# Nanobody replacements against a Flavobacteriales GP-PDE domain-containing protein

Target, a GP-PDE domain-containing protein from Flavobacteriales: MNKEQIIIHRVNSIEFLKLIEHKFGCEIDIRTNGSSLILNHDPFASGESLIDFLDEYRHGTLVLNIKETGIEKTVLEEIRKRNISSYFLLDVEMPYTIKATMRNEKNIAVRFSEFETIENASFFISKLNWIWIDSITKVPINKENFKIINQYNICVVCPSLWNRVNEINNVKQNLDSYRFNNIKVITKMNHVNNWLKK

Starting nanobody (VHH): QVQLVESGGGSVQPGESLRLSCQASGRSIILFSMAWYRQAPGKQRELVARILLLGETSYGDSAWGRFTISRDNTRNTVYLQMTSLNVEDTAVYYCNGVYLDEDEDNKVYDYWGRGTQVTVSS

Modelled complex:
Amino acid sequence: MNKEQIIIHRVNSIEFLKLIEHKFGCEIDIRTNGSSLILNHDPFASGESLIDFLDEYRHGTLVLNIKETGIEKTVLEEIRKRNISSYFLLDVEMPYTIKATMRNEKNIAVRFSEFETIENASFFISKLNWIWIDSITKVPINKENFKIINQYNICVVCPSLWNRVNEINNVKQNLDSYRFNNIKVITKMNHVNNWLKK
Amino acid sequence: QVQLVESGGGSVQPGESLRLSCQASGRSIILFSMAWYRQAPGKQRELVARILLLGETSYGDSAWGRFTISRDNTRNTVYLQMTSLNVEDTAVYYCNGVYLDEDEDNKVYDYWGRGTQVTVSS
Repeated sequence: MNKEQIIIHRVNSIEFLKLIEHKFGCEIDIRTNGSSLILNHDPFASGESLIDFLDEYRHGTLVLNIKETGIEKTVLEEIRKRNISSYFLLDVEMPYTIKATMRNEKNIAVRFSEFETIENASFFISKLNWIWIDSITKVPINKENFKIINQYNICVVCPSLWNRVNEINNVKQNLDSYRFNNIKVITKMNHVNNWLKK
Repeated sequence: QVQLVESGGGSVQPGESLRLSCQASGRSIILFSMAWYRQAPGKQRELVARILLLGETSYGDSAWGRFTISRDNTRNTVYLQMTSLNVEDTAVYYCNGVYLDEDEDNKVYDYWGRGTQVTVSS
């Protein structure tokens, strides 16, 4: 894969962001602390200001993992102010997602995994732009579901996020056997080189 | 415990070259972003050169075109090749390493060497 196809997992600080080359995308976890938007994967904690983080953002695709229902519109307002053109919301609750499709807000990921069915993903074809393919015990892509998946911009979760580093090469080879239109992978900094060409 | 030790400083005349070295110990620099900073008397510390974990380099305005940062992960060492030195390059040069610990909640650790003096005088 090229650098533009790689998204770095859990970039919840400006210190970490500054270690990442601008061609890579980043995934962040968004919560509130009082009236402020912050970055933290865990609840009941402080964190980096979302606004301060976005002011520093010059990188690729931005994955906005929504950890609290009700902040989606406020997050999107801050994104629009900064002209960030490549982004999507992740882990948005279904009621928000349904209303968003009615308003033509398409930069939301539908999930697909062993526990989140391809049939559910098929309902959002042409309504949502992204599919998030989790790899909890395996990458669930096969010949039967490929055509549905390929109607989306795709983000596949690297098996290393589930402590299966030894499977990265096999997953790469399997993904290369398909003709995906637009595919990205989310991974850790430690495993970026496993995904890069050569 | 991570330690950074600079060497290769000294006194030179304007137009001459020096190569600074920074030897790391305690941990491999393969997961570090490495940099050289300098501080002249009465001035603030400034970035000279940086090399990110995957090899992208960047340079401070005063160093661009004259200095080159490089790394040798097998020797656990970072270098600064300085050419066309002038009196304004006189400073203490510091090695900096920034470590990302993805196993410990993505914590970022900042390490500094003690510095090495570079003096350019006619």

The site combines the target's helical E15, F16, L19 and V192 with loop residues R10, E21, F24, M189 and N190 and strand residue K188. The nanobody meets it mainly through CDR2 and CDR3. Numbering is sequential along each chain, with no antibody scheme applied. Every structure and binding effect here is computed, not measured.

## Round 1: L to E at position 31, N to D at position 106

Together, these replacements are predicted to be very harmful. In the starting design, CDR1's L31 rests on target N190, while CDR3's N106 lies against target F16 and hydrogen-bonds to the R10 backbone. With two added acids, the nanobody has no reliable modelled placement, and neither replacement can be singled out.

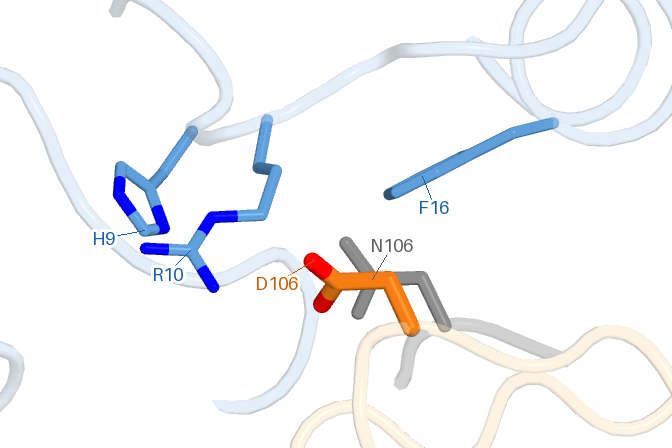
N to D at position 106 near target H9, R10 and F16, with the old side chain gray, the new one orange and target residues blue. These views use one predicted model apiece and draw its polar contacts as dashes; the text goes by what most predictions agree on, which may be fewer bonds.

## Round 2: L to F at position 54

This CDR2 replacement is predicted to be harmless, with no clear gain. L54 touches target F24 and V192. The larger ring also reaches M189 and N193, and the backbone at positions 54 to 56 gains hydrogen bonds to target K3 and E21. Nanobody L53 and L100 lose contact with M189, however, which may cancel the benefit. The starting design remains the current lead.

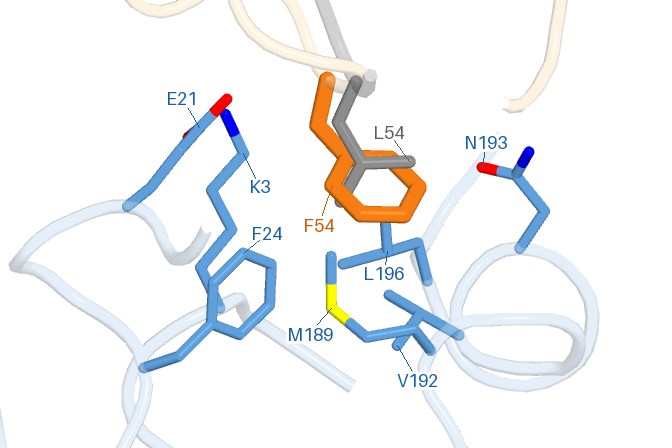
L to F at position 54, with target E21, F24, M189 and V192.

## Round 3: E to R at position 56, D to S at position 103

The calculation neither favors nor disfavors this pair, and it is not kept. CDR2's E56 sits against target E21, acid beside acid. Arginine keeps that contact but comes near target K3, perhaps trading one repulsion for another. Position 103 in CDR3 has no lasting target contact with either residue.

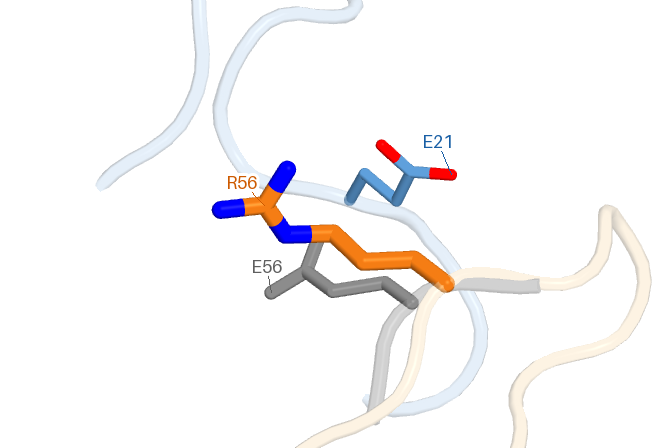
E to R at position 56, beside target E21.

## Round 4: L to Y at position 31, E to N at position 56

Predicted binding is essentially unchanged, so the current lead stays. Y31 only grazes target N190, where leucine made firmer contact. N56 still lies on target E21 without the like charge, so either that repulsion costs little or the two replacements offset each other.

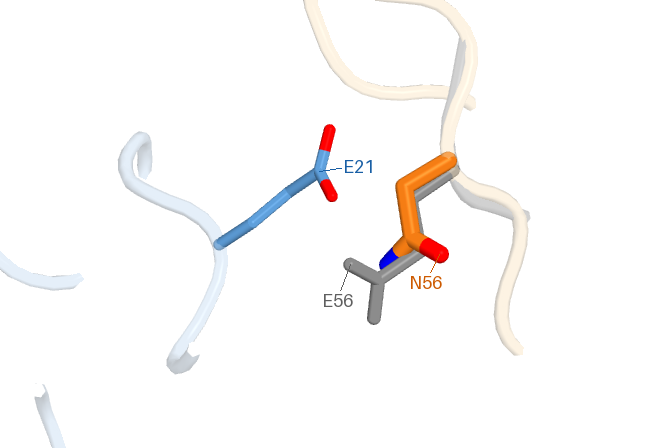
E to N at position 56, beside target E21.

## Round 5: L to F at position 54, V to I at position 108

This combination is predicted to boost binding and becomes the current lead. F54 repeats its round 2 contacts, and nanobody E56 gains a hydrogen bond to the backbone of target H22. In CDR3, V108 touches only target E15, whereas isoleucine, one carbon larger, also reaches the hydrophobic F16 and L19. Since F54 alone is neutral, I108 appears to make the difference, though it may need F54 alongside it.

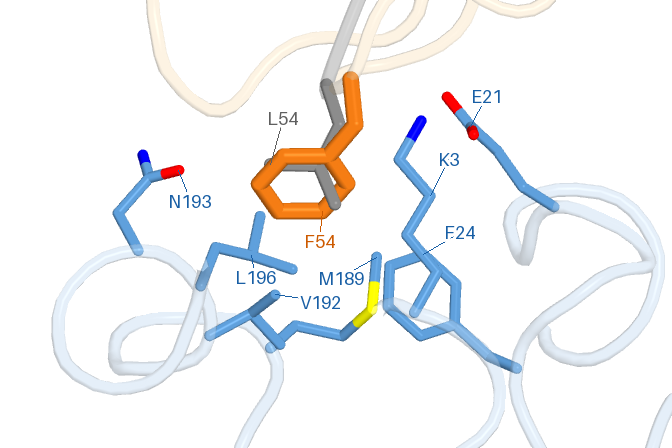
L to F at position 54, with target K3, E21, F24, M189 and N193.

## Round 6: D to S at position 103

On its own, this replacement is predicted to be harmless but no help, and is not carried forward. Neither side chain holds a contact with the target, so this charge probably matters little.

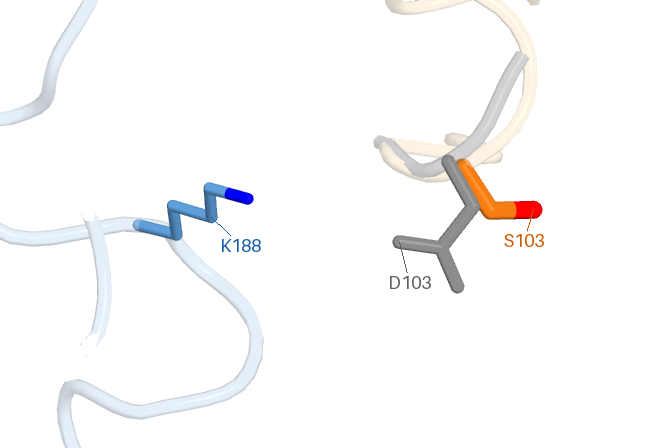
D to S at position 103, with target K188.

## Round 7: F to W at position 54

Tryptophan is disfavored by the calculation. It keeps the backbone bonds to target K3 and E21 and adds packing against E21 and L196, but gives up M189. Nanobody I108 also loses target L19. The bulkier ring may shift the nanobody enough to loosen packing elsewhere.

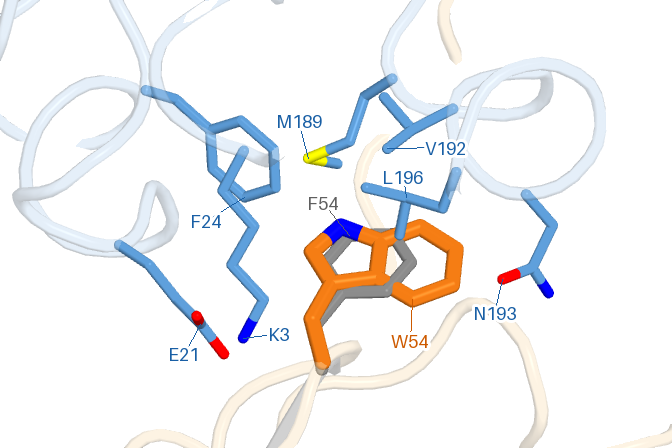
F to W at position 54, with target F24, M189, V192 and L196.

## Round 8: F to R at position 54

Arginine here is predicted to diminish binding sharply. It touches target V192 and hydrogen-bonds to N193, but leaves F24 and M189. The backbone bonds from positions 54 to 56 to target K3 and E21 disappear too. A flexible, charged side chain seems a poor fit for this largely hydrophobic patch.

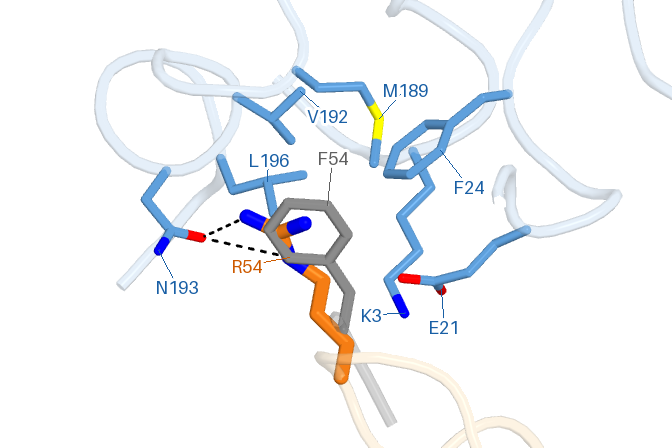
F to R at position 54, with target F24, M189, V192 and N193.

## Round 9: E to R at position 56, I to T at position 108

The calculation strongly disfavors this pair. In the current lead, E56 hydrogen-bonds to target E21 and H22, and I108 covers E15, F16 and L19. The variant yields no trustworthy complex. The smaller, polar threonine is a plausible cause, since R56 is tolerated in round 3, but that design has no H22 bonds to lose.

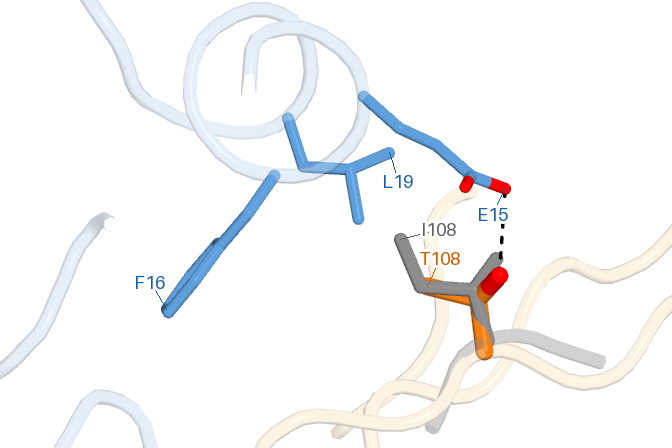
I to T at position 108, with target E15, F16 and L19.

## Round 10: I to M at position 108

Methionine is predicted to be harmful. It keeps target E15 and L19 but misses F16, while target M189 exchanges its contact with nanobody L100 for one with L53. Hydrophobicity alone appears insufficient, and isoleucine's branched shape probably fits this helix face better.

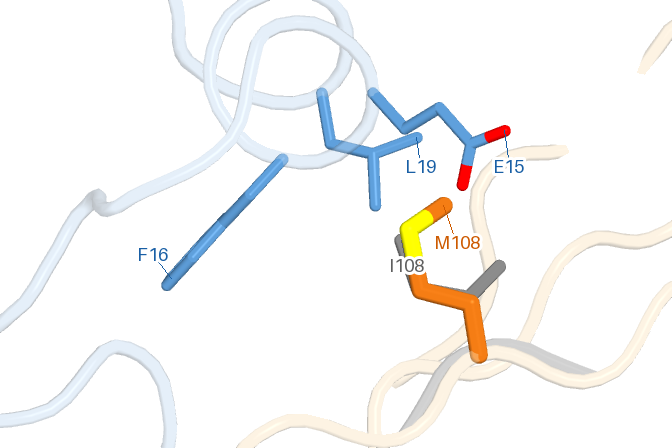
I to M at position 108, with target E15, F16 and L19.

## Round 11: F to M at position 54, N to I at position 106

These replacements are predicted to diminish binding. M54 still packs against target F24, M189, V192 and N193, but positions 54 and 55 lose their backbone bonds to the target. I106 touches target R10 and F16, yet its side chain cannot make asparagine's hydrogen bond. New backbone bonds from nanobody L100 and E102 apparently do not compensate, and either replacement could be responsible.

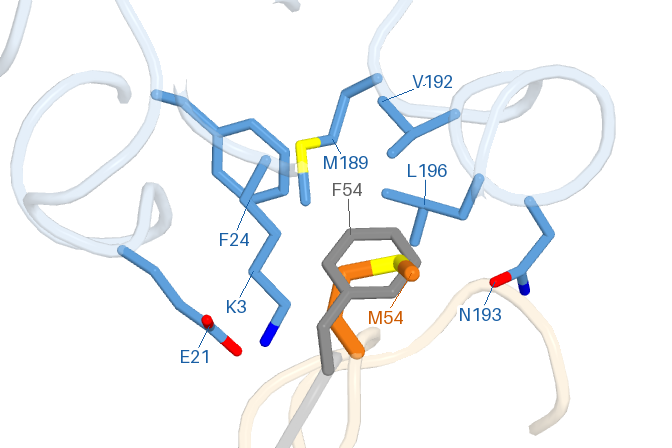
F to M at position 54, with target F24, M189, V192 and N193.

## Round 12: L to F at position 31, L to Y at position 100

The two aromatic replacements are strongly disfavored by the calculation. F31 touches target N190 as leucine does. In CDR3, Y100 keeps target F16 but loses M189, and nanobody F54 and E102 also lose their hold on M189, although L53 gains it. Disruption around this methionine may explain the drop, but neither replacement is tested alone.

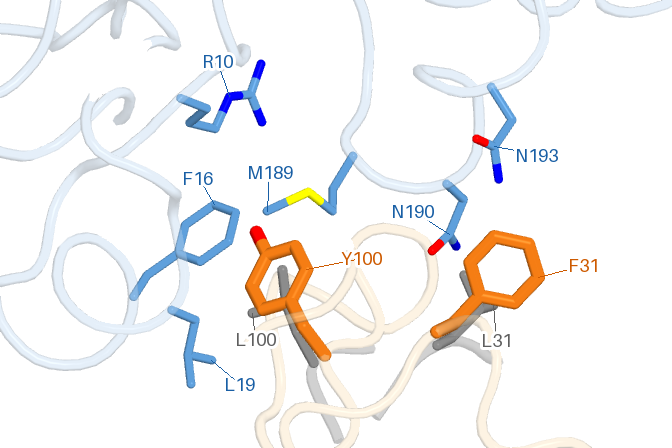
L to Y at position 100 and L to F at position 31, with target F16, M189 and N190.

## Round 13: L to I at position 52, E to L at position 102

The predicted effect is severely harmful. CDR2's L52 normally lies on target L19 and E21, while CDR3's E102 hydrogen-bonds to the backbone of target M189 and N190 and to the N190 side chain. The variant cannot be placed with confidence. Leucine cannot reproduce the carboxylate's bonds, a likely cause, though the altered branching at position 52 may contribute.

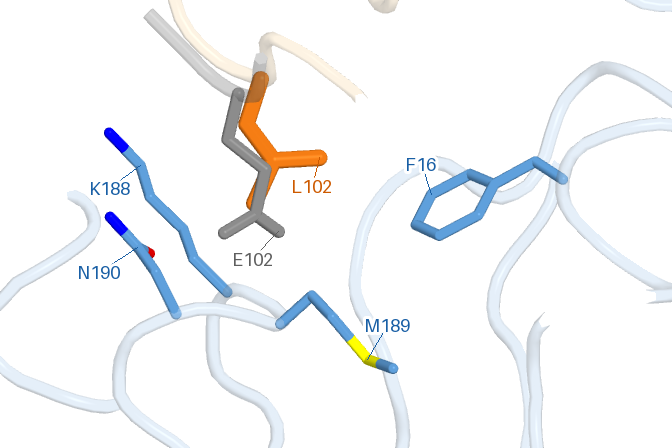
E to L at position 102, with target K188, M189 and N190.

## Round 14: L to R at position 53

This CDR2 replacement is predicted to boost binding greatly, giving a new current lead. L53 only brushes target E21 and M189. R53 packs along M189, hydrogen-bonds to N190 and makes a backbone bond to E21. Nanobody E56 loses its own backbone bond to E21, but also escapes the close approach of the two acids. Arginine's long stem and polar tip seem well matched to a methionine beside an asparagine.

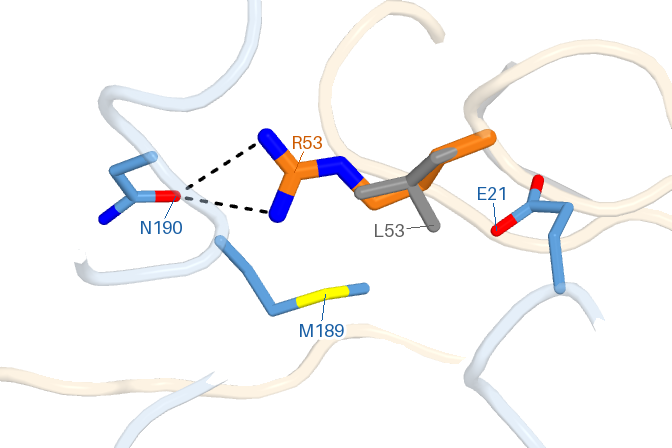
L to R at position 53, with target E21, M189 and N190.

## Round 15: I to S at position 30, S to A at position 33

This CDR1 pair is predicted to be helpful, and both replacements join the current lead. Position 30 has no persistent target contact, and position 33 only skims target L19, before and after. The contacts do not explain the gain.

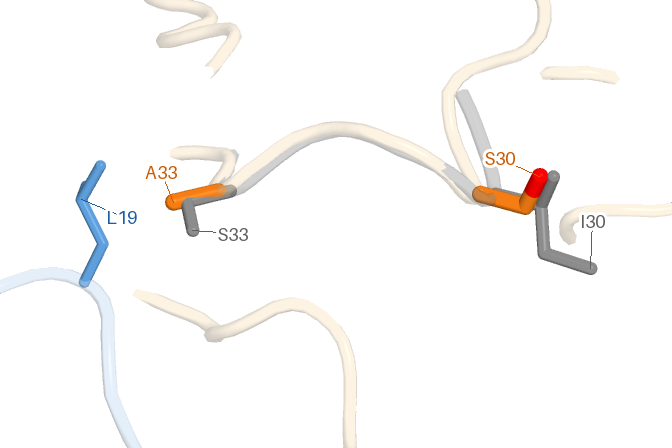
S to A at position 33 and I to S at position 30, with target L19.

## Round 16: R to I at position 53, G to S at position 55

Predicted binding falls steeply, so the current lead stands. I53 hardly reaches target M189 and loses the bonds to N190 and E21, while S55 keeps glycine's backbone bond to E21. Nanobody E56 moves back near the E21 charge and loses some contact with H22. This largely reverses round 14 and points to the loss of arginine, though a cost from serine cannot be excluded.

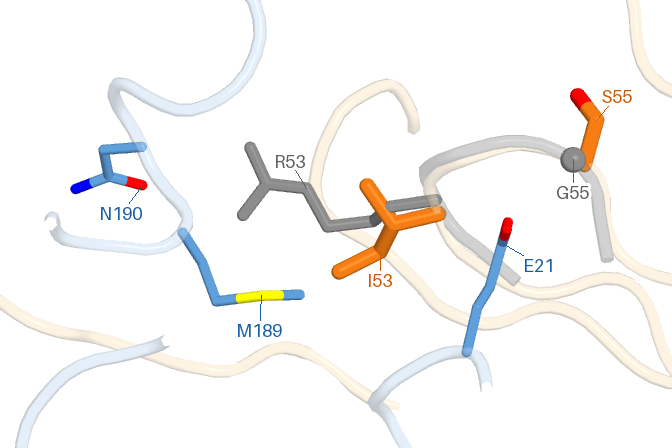
R to I at position 53 and G to S at position 55, with target E21, M189 and N190.

## The final design

The best design comes from round 15 and carries S30, A33, R53, F54 and I108. The calculation strongly favors it over the start and models its interface confidently.

Final sequence: QVQLVESGGGSVQPGESLRLSCQASGRSISLFAMAWYRQAPGKQRELVARILRFGETSYGDSAWGRFTISRDNTRNTVYLQMTSLNVEDTAVYYCNGVYLDEDEDNKIYDYWGRGTQVTVSS

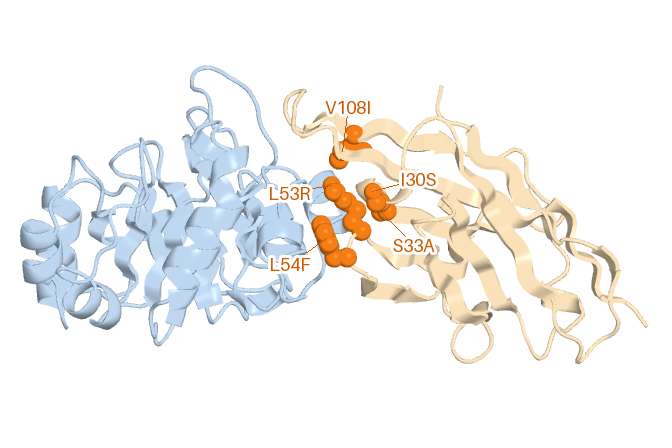
The final complex, with the target pale blue, the nanobody pale orange and side chains that differ from the start as orange spheres.

## What this target wants from a binder

In CDR2, the predictions favor arginine at position 53, spanning target M189 and N190, and backbone hydrogen bonds from positions 53 to 55 to target E21. Position 54 suits a moderately sized hydrophobic side chain against target F24 and V192, with phenylalanine preferred over tryptophan and especially arginine.

In CDR3, they favor isoleucine at position 108 over methionine, covering target E15, F16 and L19. Nanobody L52, V98 and L100 complete the hydrophobic contact with that helix, while E102 and N106 supply polar groups that bond to the target backbone. Replacements at positions 52, 100, 102 and 106 are disfavored, though only ever tested in pairs, so they are best approached with caution.

Position 103 appears tolerant, and the calculation prefers S30 with A33 for reasons that remain unclear. Overall, the predictions argue against bulk or charge that disturbs the hydrophobic packing, and against giving up hydrogen bonds around target E21 and N190.